Designing a minibinder against an Aha1-like domain

The target is an Activator of Hsp90 ATPase homologue 1/2-like C-terminal domain-containing protein from Hyphomicrobiales, or possibly one domain of it. The site is a mostly helical surface where hydrophobic side chains lie among charged ones.

Target sequence: MSKPDYVYVTYIEATAEKLWHALTSGDFTERYWFGYRATSDWKVGSPFRLVKDGRSAVEGEVLTVEPPNRLAYSWDVVKDGAAREQTSRVTFDIEPRGRVVKLTVTHDNLGPKTLRDISGGWPMVIASLKSFLETGRELPADLPASGAREASHA

Starting minibinder, 68 residues: RRPFMTERELRSYLRREIRRYGVSREDRDFYLQFLMRIYEKHDSEEAFRRLVRKFLEKYAEYARARRR

Predicted starting complex, target first:
Amino acid sequence: MSKPDYVYVTYIEATAEKLWHALTSGDFTERYWFGYRATSDWKVGSPFRLVKDGRSAVEGEVLTVEPPNRLAYSWDVVKDGAAREQTSRVTFDIEPRGRVVKLTVTHDNLGPKTLRDISGGWPMVIASLKSFLETGRELPADLPASGAREASHA
Amino acid sequence: RRPFMTERELRSYLRREIRRYGVSREDRDFYLQFLMRIYEKHDSEEAFRRLVRKFLEKYAEYARARRR
């Protein structure tokens, strides 16, 4: 079984400060992240939680806080009835490039189920984030099911 | 429910706070529109004002850290 790095790169017409705020505010993430609130004190060692409807979907620990350029935290998917995979790590790198910022999302130390889930999940979330920052409007929450992640067959 | 501020009063208040906390010129309209959306969901003017200050203070904190 491999432990691949997942890498997603996009460009957003936004300031680095606005992007940083959008990644670290539950009020913002609740909009573009389809109802999930990212919750943390954003200090190295503090808990991180991704919460929707009062339930944590992901829990972790803040690993790096270097505003506005780098944010990292660990990623443990909270699941009923299934063995948990190893703790993975997500890193956001924000590089100003003139009128845009380059956003690189790296997710490493992945187990196979988490890799499948985030391979569908990150493109949707990041597209919604880009839409939100550029137009003020996130993508609709009722997007069609697009893969095994939403099907939840395992 | 009746708003606690008129739209004009709300925009004036939010613009002042947005500038006070140093939101960059190109970002001001984005923050204004977002905070206007949040206003509609609050039952208390004091709770809303507290949220606005806390929200913008976080922006300012990170902006200052970048500039060190």

The binder meets the target with its second and third helices. All structures and effects on binding here are computed, and none has been checked by experiment. Each candidate is made from and compared with the reference, the best design so far.

What does L51K/Y62F, in helix 3, do to the starting design?

Prediction: The modelled interaction gets stronger, and this candidate becomes the reference. Binder L51 has no steady partner, whereas K51 forms a salt bridge with target D27, despite lying near the positive target R37. Binder F62 touches target W20 and P67 just as the tyrosine does. The new charge pair is a plausible cause, but neither change is tested alone.

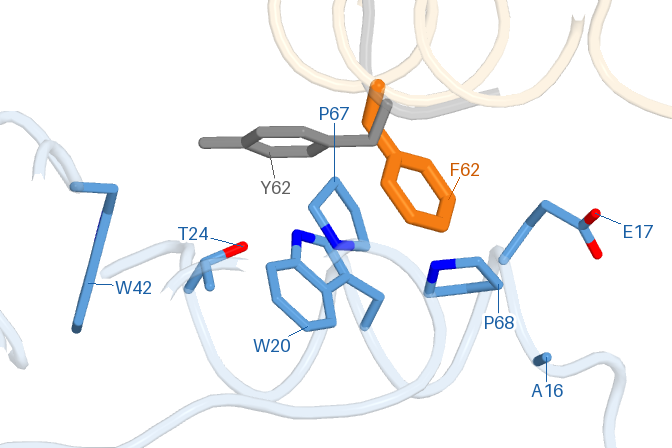
Y62F beside target W20, P67 and P68, with the old side chain gray, the new one orange and target residues blue. Throughout, dashed lines are the polar contacts of just the one model drawn; the discussion ignores those that don't recur across predictions.

What follows from K51Y?

Prediction: The predicted effect is negative, so K51 stays. The tyrosine lies against target D27 and hydrogen bonds to it, but the salt bridge is gone. This suggests that the carboxylate is better served by a positive charge than by a neutral donor.

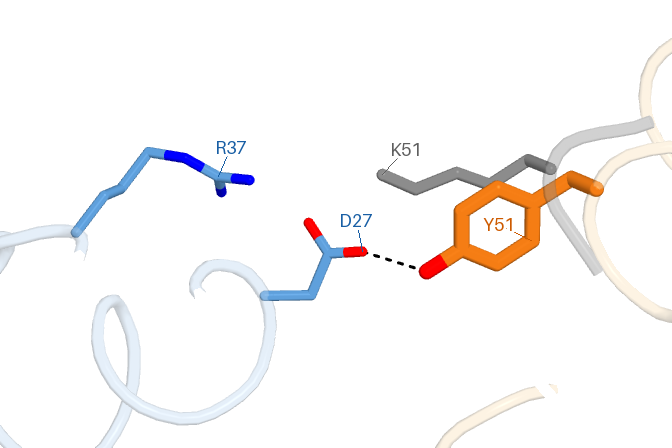
K51Y with target D27 and R37.

How does I38A/F62Y compare with the reference?

Prediction: It brings a predicted loss and is dropped. Binder position 38, in helix 2, has no steady target contact before or after, and either ring at 62 meets target W20 and P67. The contacts do not explain the result, though alanine might weaken the binder's own core.

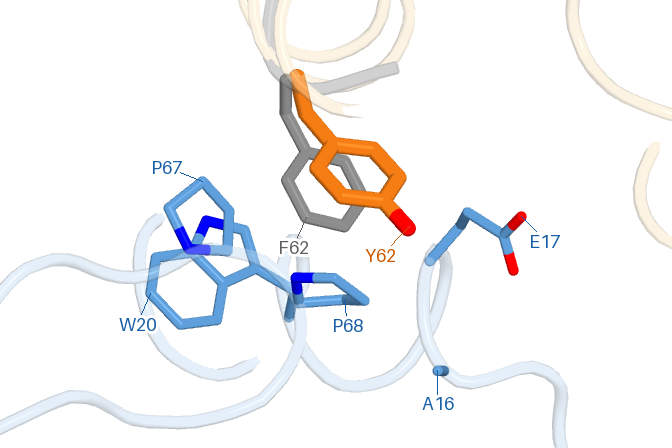
F62Y near target W20, P67 and P68.

What happens with Y31L/R66V, one change in each contacting helix?

Prediction: The modelled interaction gets much weaker, and the reference stands. Binder Y31 rests against target K18, H21 and F28 and hydrogen bonds to H21, while leucine only grazes F28. Binder V66 touches target E17 and P68 but cannot keep the arginine's salt bridge to E17. Binder D27 also loses its hold on target T15 and K18. Either change could be responsible, and new contacts from binder Y59 and F62 to target H21 apparently fail to compensate.

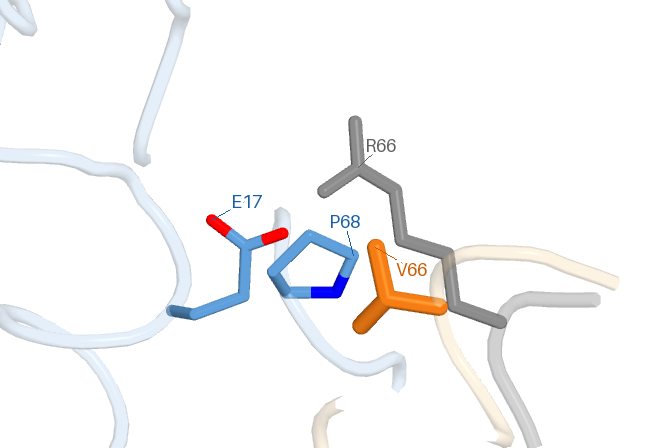
R66V with target E17 and P68.

What is the effect of S24N/F55A?

Prediction: There is a large predicted loss, and neither change is kept. In a binder loop, S24 hardly reaches target T15, while N24 hydrogen bonds to target E17. In helix 3, binder F55 covers target H21, D27 and F28, whereas alanine merely brushes H21. Uncovering that patch is the likelier cause, although the pair does not prove it.

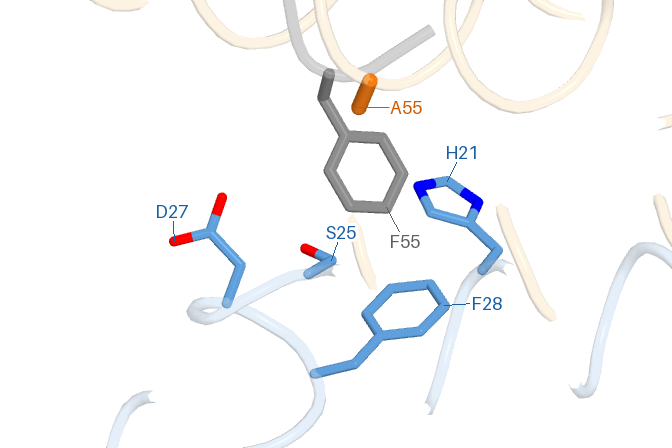
F55A near target H21, S25, D27 and F28.

How does helix 3 fare with F55I/K58E?

Prediction: The predicted effect is positive, and both changes enter the reference. Binder I55 keeps contact with target D27 and F28 but gives up H21. Binder E58 lies against that histidine and hydrogen bonds to it, where K58 scarcely reaches it. Binder K54 also gains a salt bridge to target D27, and binder K51 settles against the same residue, while binder F62 leaves target P67. The changes may divide the work, with isoleucine covering the hydrophobic surface and glutamate satisfying the polar ring.

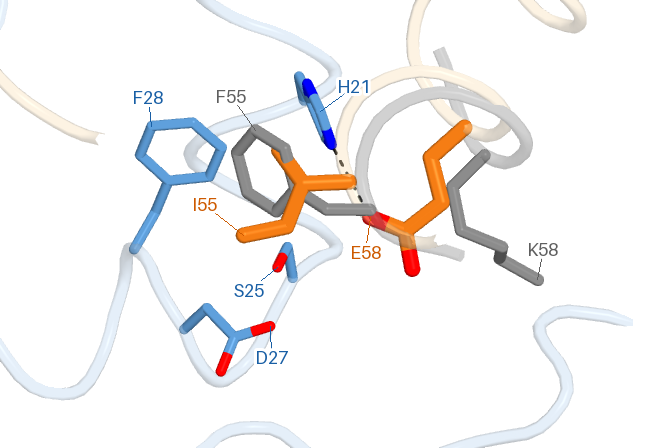
F55I/K58E with target H21, S25, D27 and F28.

What comes of I38V/I55A?

Prediction: The modelled interaction weakens sharply, so both isoleucines remain. Binder position 38 only skims target R31 either way. Binder A55 loses target D27 and F28, leaving a faint touch on H21. Both candidates carrying A55 fare badly, which points to a need for hydrophobic bulk there, though neither isolates it.

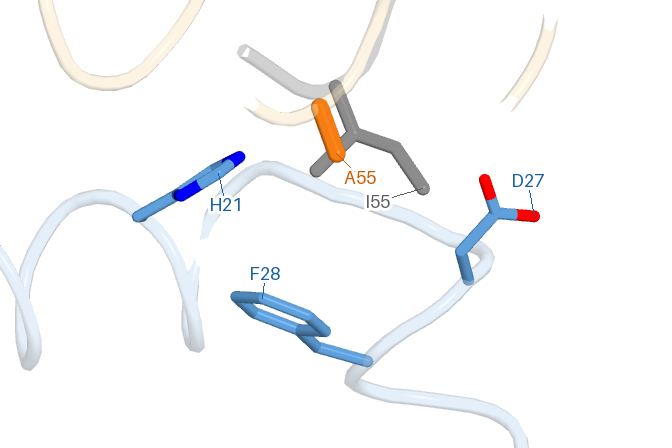
I55A beside target H21, D27 and F28.

What does F30L do in helix 2?

Prediction: The predicted effect is strongly negative, and F30 is retained. Its ring sits among target K18, F28, F132 and L133, while leucine reaches only K18 and L133. Because this change stands alone, it shows that being hydrophobic is not enough here. The site probably rewards a ring that reaches the target's phenylalanines.

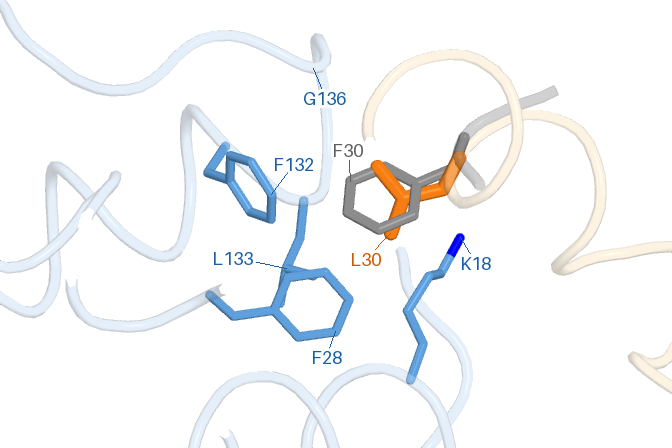
F30L among target K18, F28, F132 and L133.

What happens when K54E reverses a charge in helix 3?

Prediction: The modelled interaction is about unchanged, and the reference keeps K54. Glutamate loses the salt bridge to target D27 and finds no steady partner, while binder F62 picks up target E17, P67 and P68. Those contacts may offset the loss, or the bridge may add little when binder K51 already pairs with the same aspartate.

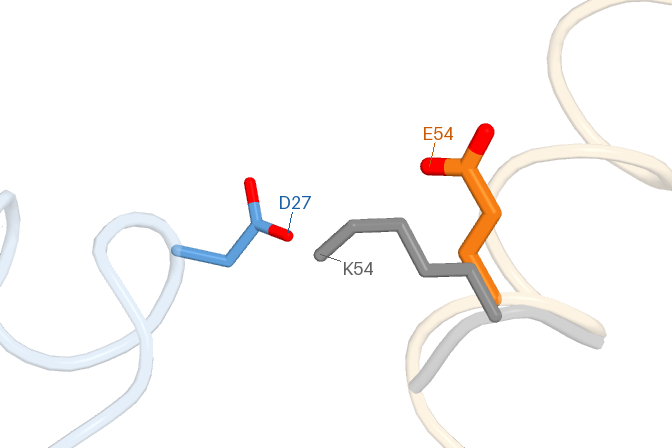
K54E with target D27.

How does the interface respond to F30W/Y31Q?

Prediction: A large predicted loss rules this candidate out. Binder W30 keeps the phenylalanine's partners and adds hydrogen bonds to the backbone of target F132 and L133. Binder Q31 hydrogen bonds to target K18 but gives up the tyrosine's packing and its bond to target H21. Binder F34 also slips off target D27. Losing Y31 may be the main cost, though the larger tryptophan could contribute. New hydrogen bonds do not guarantee a better design.

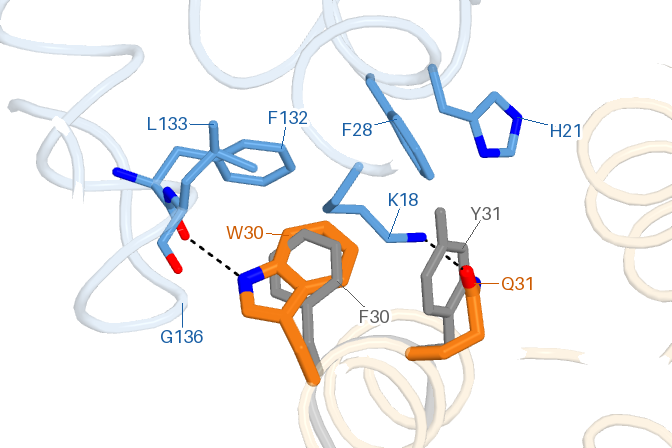
F30W/Y31Q among target K18, H21, F28, F132 and L133.

Where does F30M/I55N lead?

Prediction: The predicted effect is strongly negative, and the reference holds. The binder cannot be placed reliably on the target, so there are no new contacts to interpret. Binder F30 and I55 both touch target F28 in the reference, and removing the ring from one while making the other polar plausibly undermines that patch.

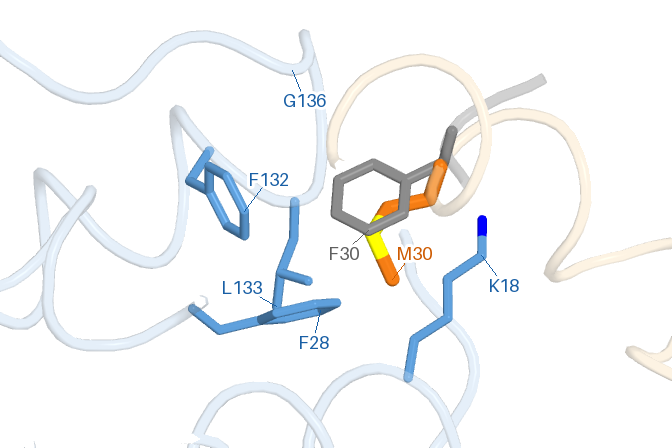
F30M with target K18, F28, F132 and L133.

What results from I38F/E58D?

Prediction: The modelled interaction gets weaker, and both changes are discarded. Binder F38 reaches target D27, where isoleucine only grazes target R31. Binder D58 keeps the negative charge but loses the hydrogen bond to target H21, perhaps because it is one carbon shorter. The salt bridge from binder K54 to target D27 also disappears, and the cost cannot be assigned to either change alone.

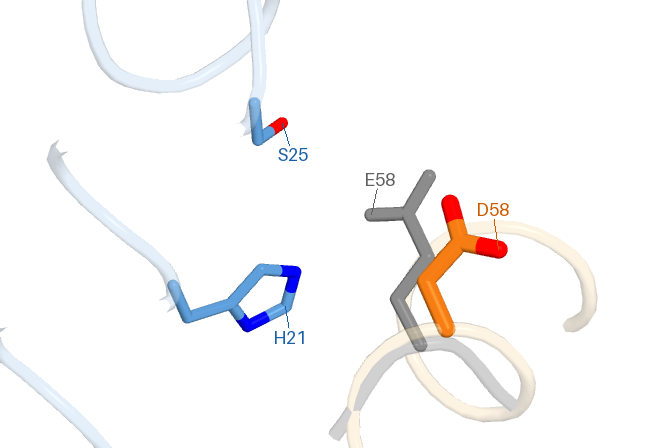
E58D near target H21 and S25.

How does F34L, in helix 2, compare?

Prediction: It gives a predicted loss, so F34 stays. Leucine still meets target F28 and F132 but no longer target D27, and binder Y31 loses contact with target K18. The broader ring seems to fill this space better, though leucine costs less here than at binder position 30.

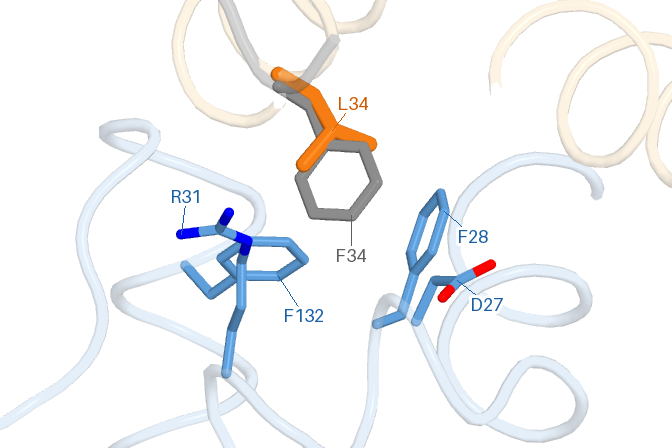
F34L among target D27, F28, R31 and F132.

What does D27W/R37K do to the binder's helix 2 contacts?

Prediction: The modelled interaction becomes far weaker, and neither change is carried forward. Binder D27 hydrogen bonds to target T15 and forms a salt bridge with target K18, whereas tryptophan simply leans on target A14 and K18. Binder K37 loses the arginine's salt bridge to target E138 and its hydrogen bond to the backbone of target G136. Losing polar anchors on both sides of the aromatic cluster is a likely explanation.

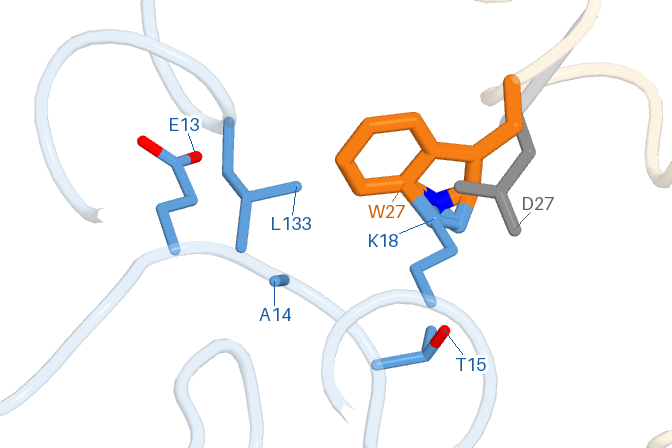
Binder D27W near target A14, T15 and K18.

What is the effect of F62I in helix 3?

Prediction: There is a predicted gain, and this candidate becomes the reference. Binder F62 by now touches target W20 and H21. Isoleucine keeps both and adds target E17, while binder A65 comes against target P67. A compact, branched side chain may let this end of the helix sit more snugly.

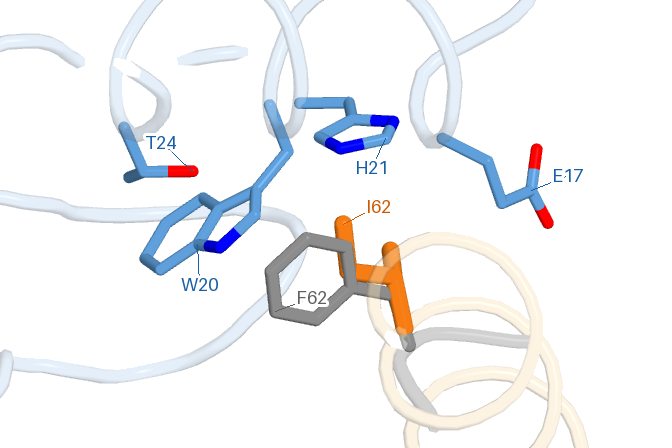
F62I with target E17, W20, H21 and T24.

What follows from E26F/F30Y in helix 2?

Prediction: The predicted effect is negative, leaving the reference as it is. Binder F26 loses the glutamate's contact with target T15. Binder Y30 hydrogen bonds to the backbone of target F132 but leaves target F28, and binder D27 no longer nestles against target T15 and K18. The hydroxyl may displace the ring, though the change at 26 could share the blame.

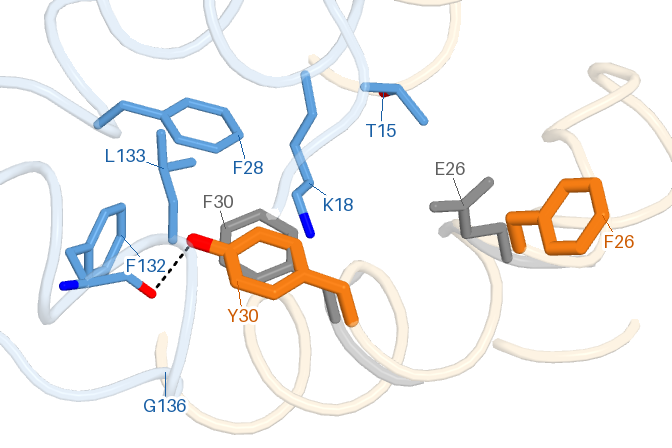
E26F/F30Y near target T15, K18, F28 and F132.

How does Q33M/R37E fare in the same helix?

Prediction: The predicted effect is roughly neutral, and the reference is kept. Binder Q33 only brushes target T135 and G136, and methionine has no steady contact. Binder E37 gives up the arginine's links to target G136 and E138, but replaces a like-charge encounter with target R31 by a salt bridge. The gains and losses may cancel.

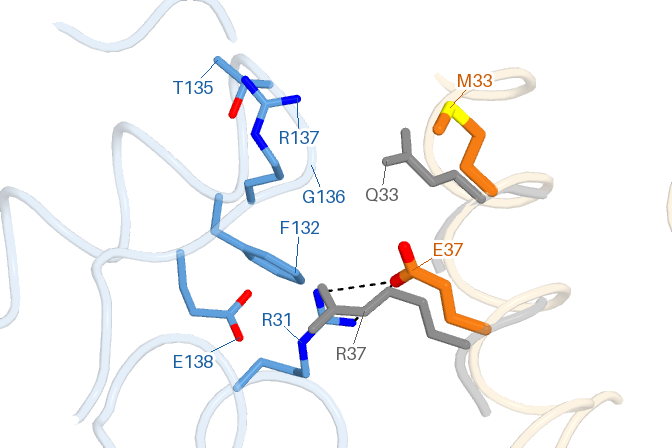
Q33M/R37E on the binder, near target R31, T135, G136 and E138.

The best design overall is the F62I candidate, which differs from the start by L51K/F55I/K58E/Y62I. Its modelled interaction is much stronger than that of the starting design, and its interface is predicted with confidence.

Final sequence: RRPFMTERELRSYLRREIRRYGVSREDRDFYLQFLMRIYEKHDSEEAFRRKVRKILEEYAEIARARRR

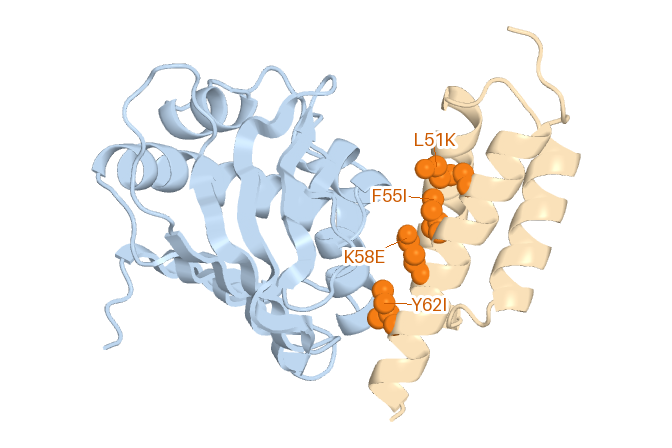
The final complex, with the target pale blue, the binder pale orange and side chains that differ from the start as orange spheres.

In helix 2, the predictions favor aromatic side chains: binder F30 and F34 against target F28 and F132, and binder Y31 hydrogen bonded to target H21. Polar partners flank them, with binder D27 beside target T15 and K18. Binder position 37 appears to accept either arginine, facing target E138, or glutamate, facing target R31.

In helix 3, they favor a positive charge at 51 for target D27, hydrophobic bulk such as isoleucine at 55 for target F28, and glutamate at 58 for target H21. Isoleucine is preferred over phenylalanine at 62, beside target W20. Binder R66 pairs with target E17, while the charge at binder position 54 matters little.

The clearest thing to avoid is leucine in place of binder F30 or F34. Paired changes also caution against alanine at 55, a shorter acid at 58, and replacing binder D27 or Y31. Every candidate that gives up contact with target F28 shows a predicted loss, even when it adds hydrogen bonds.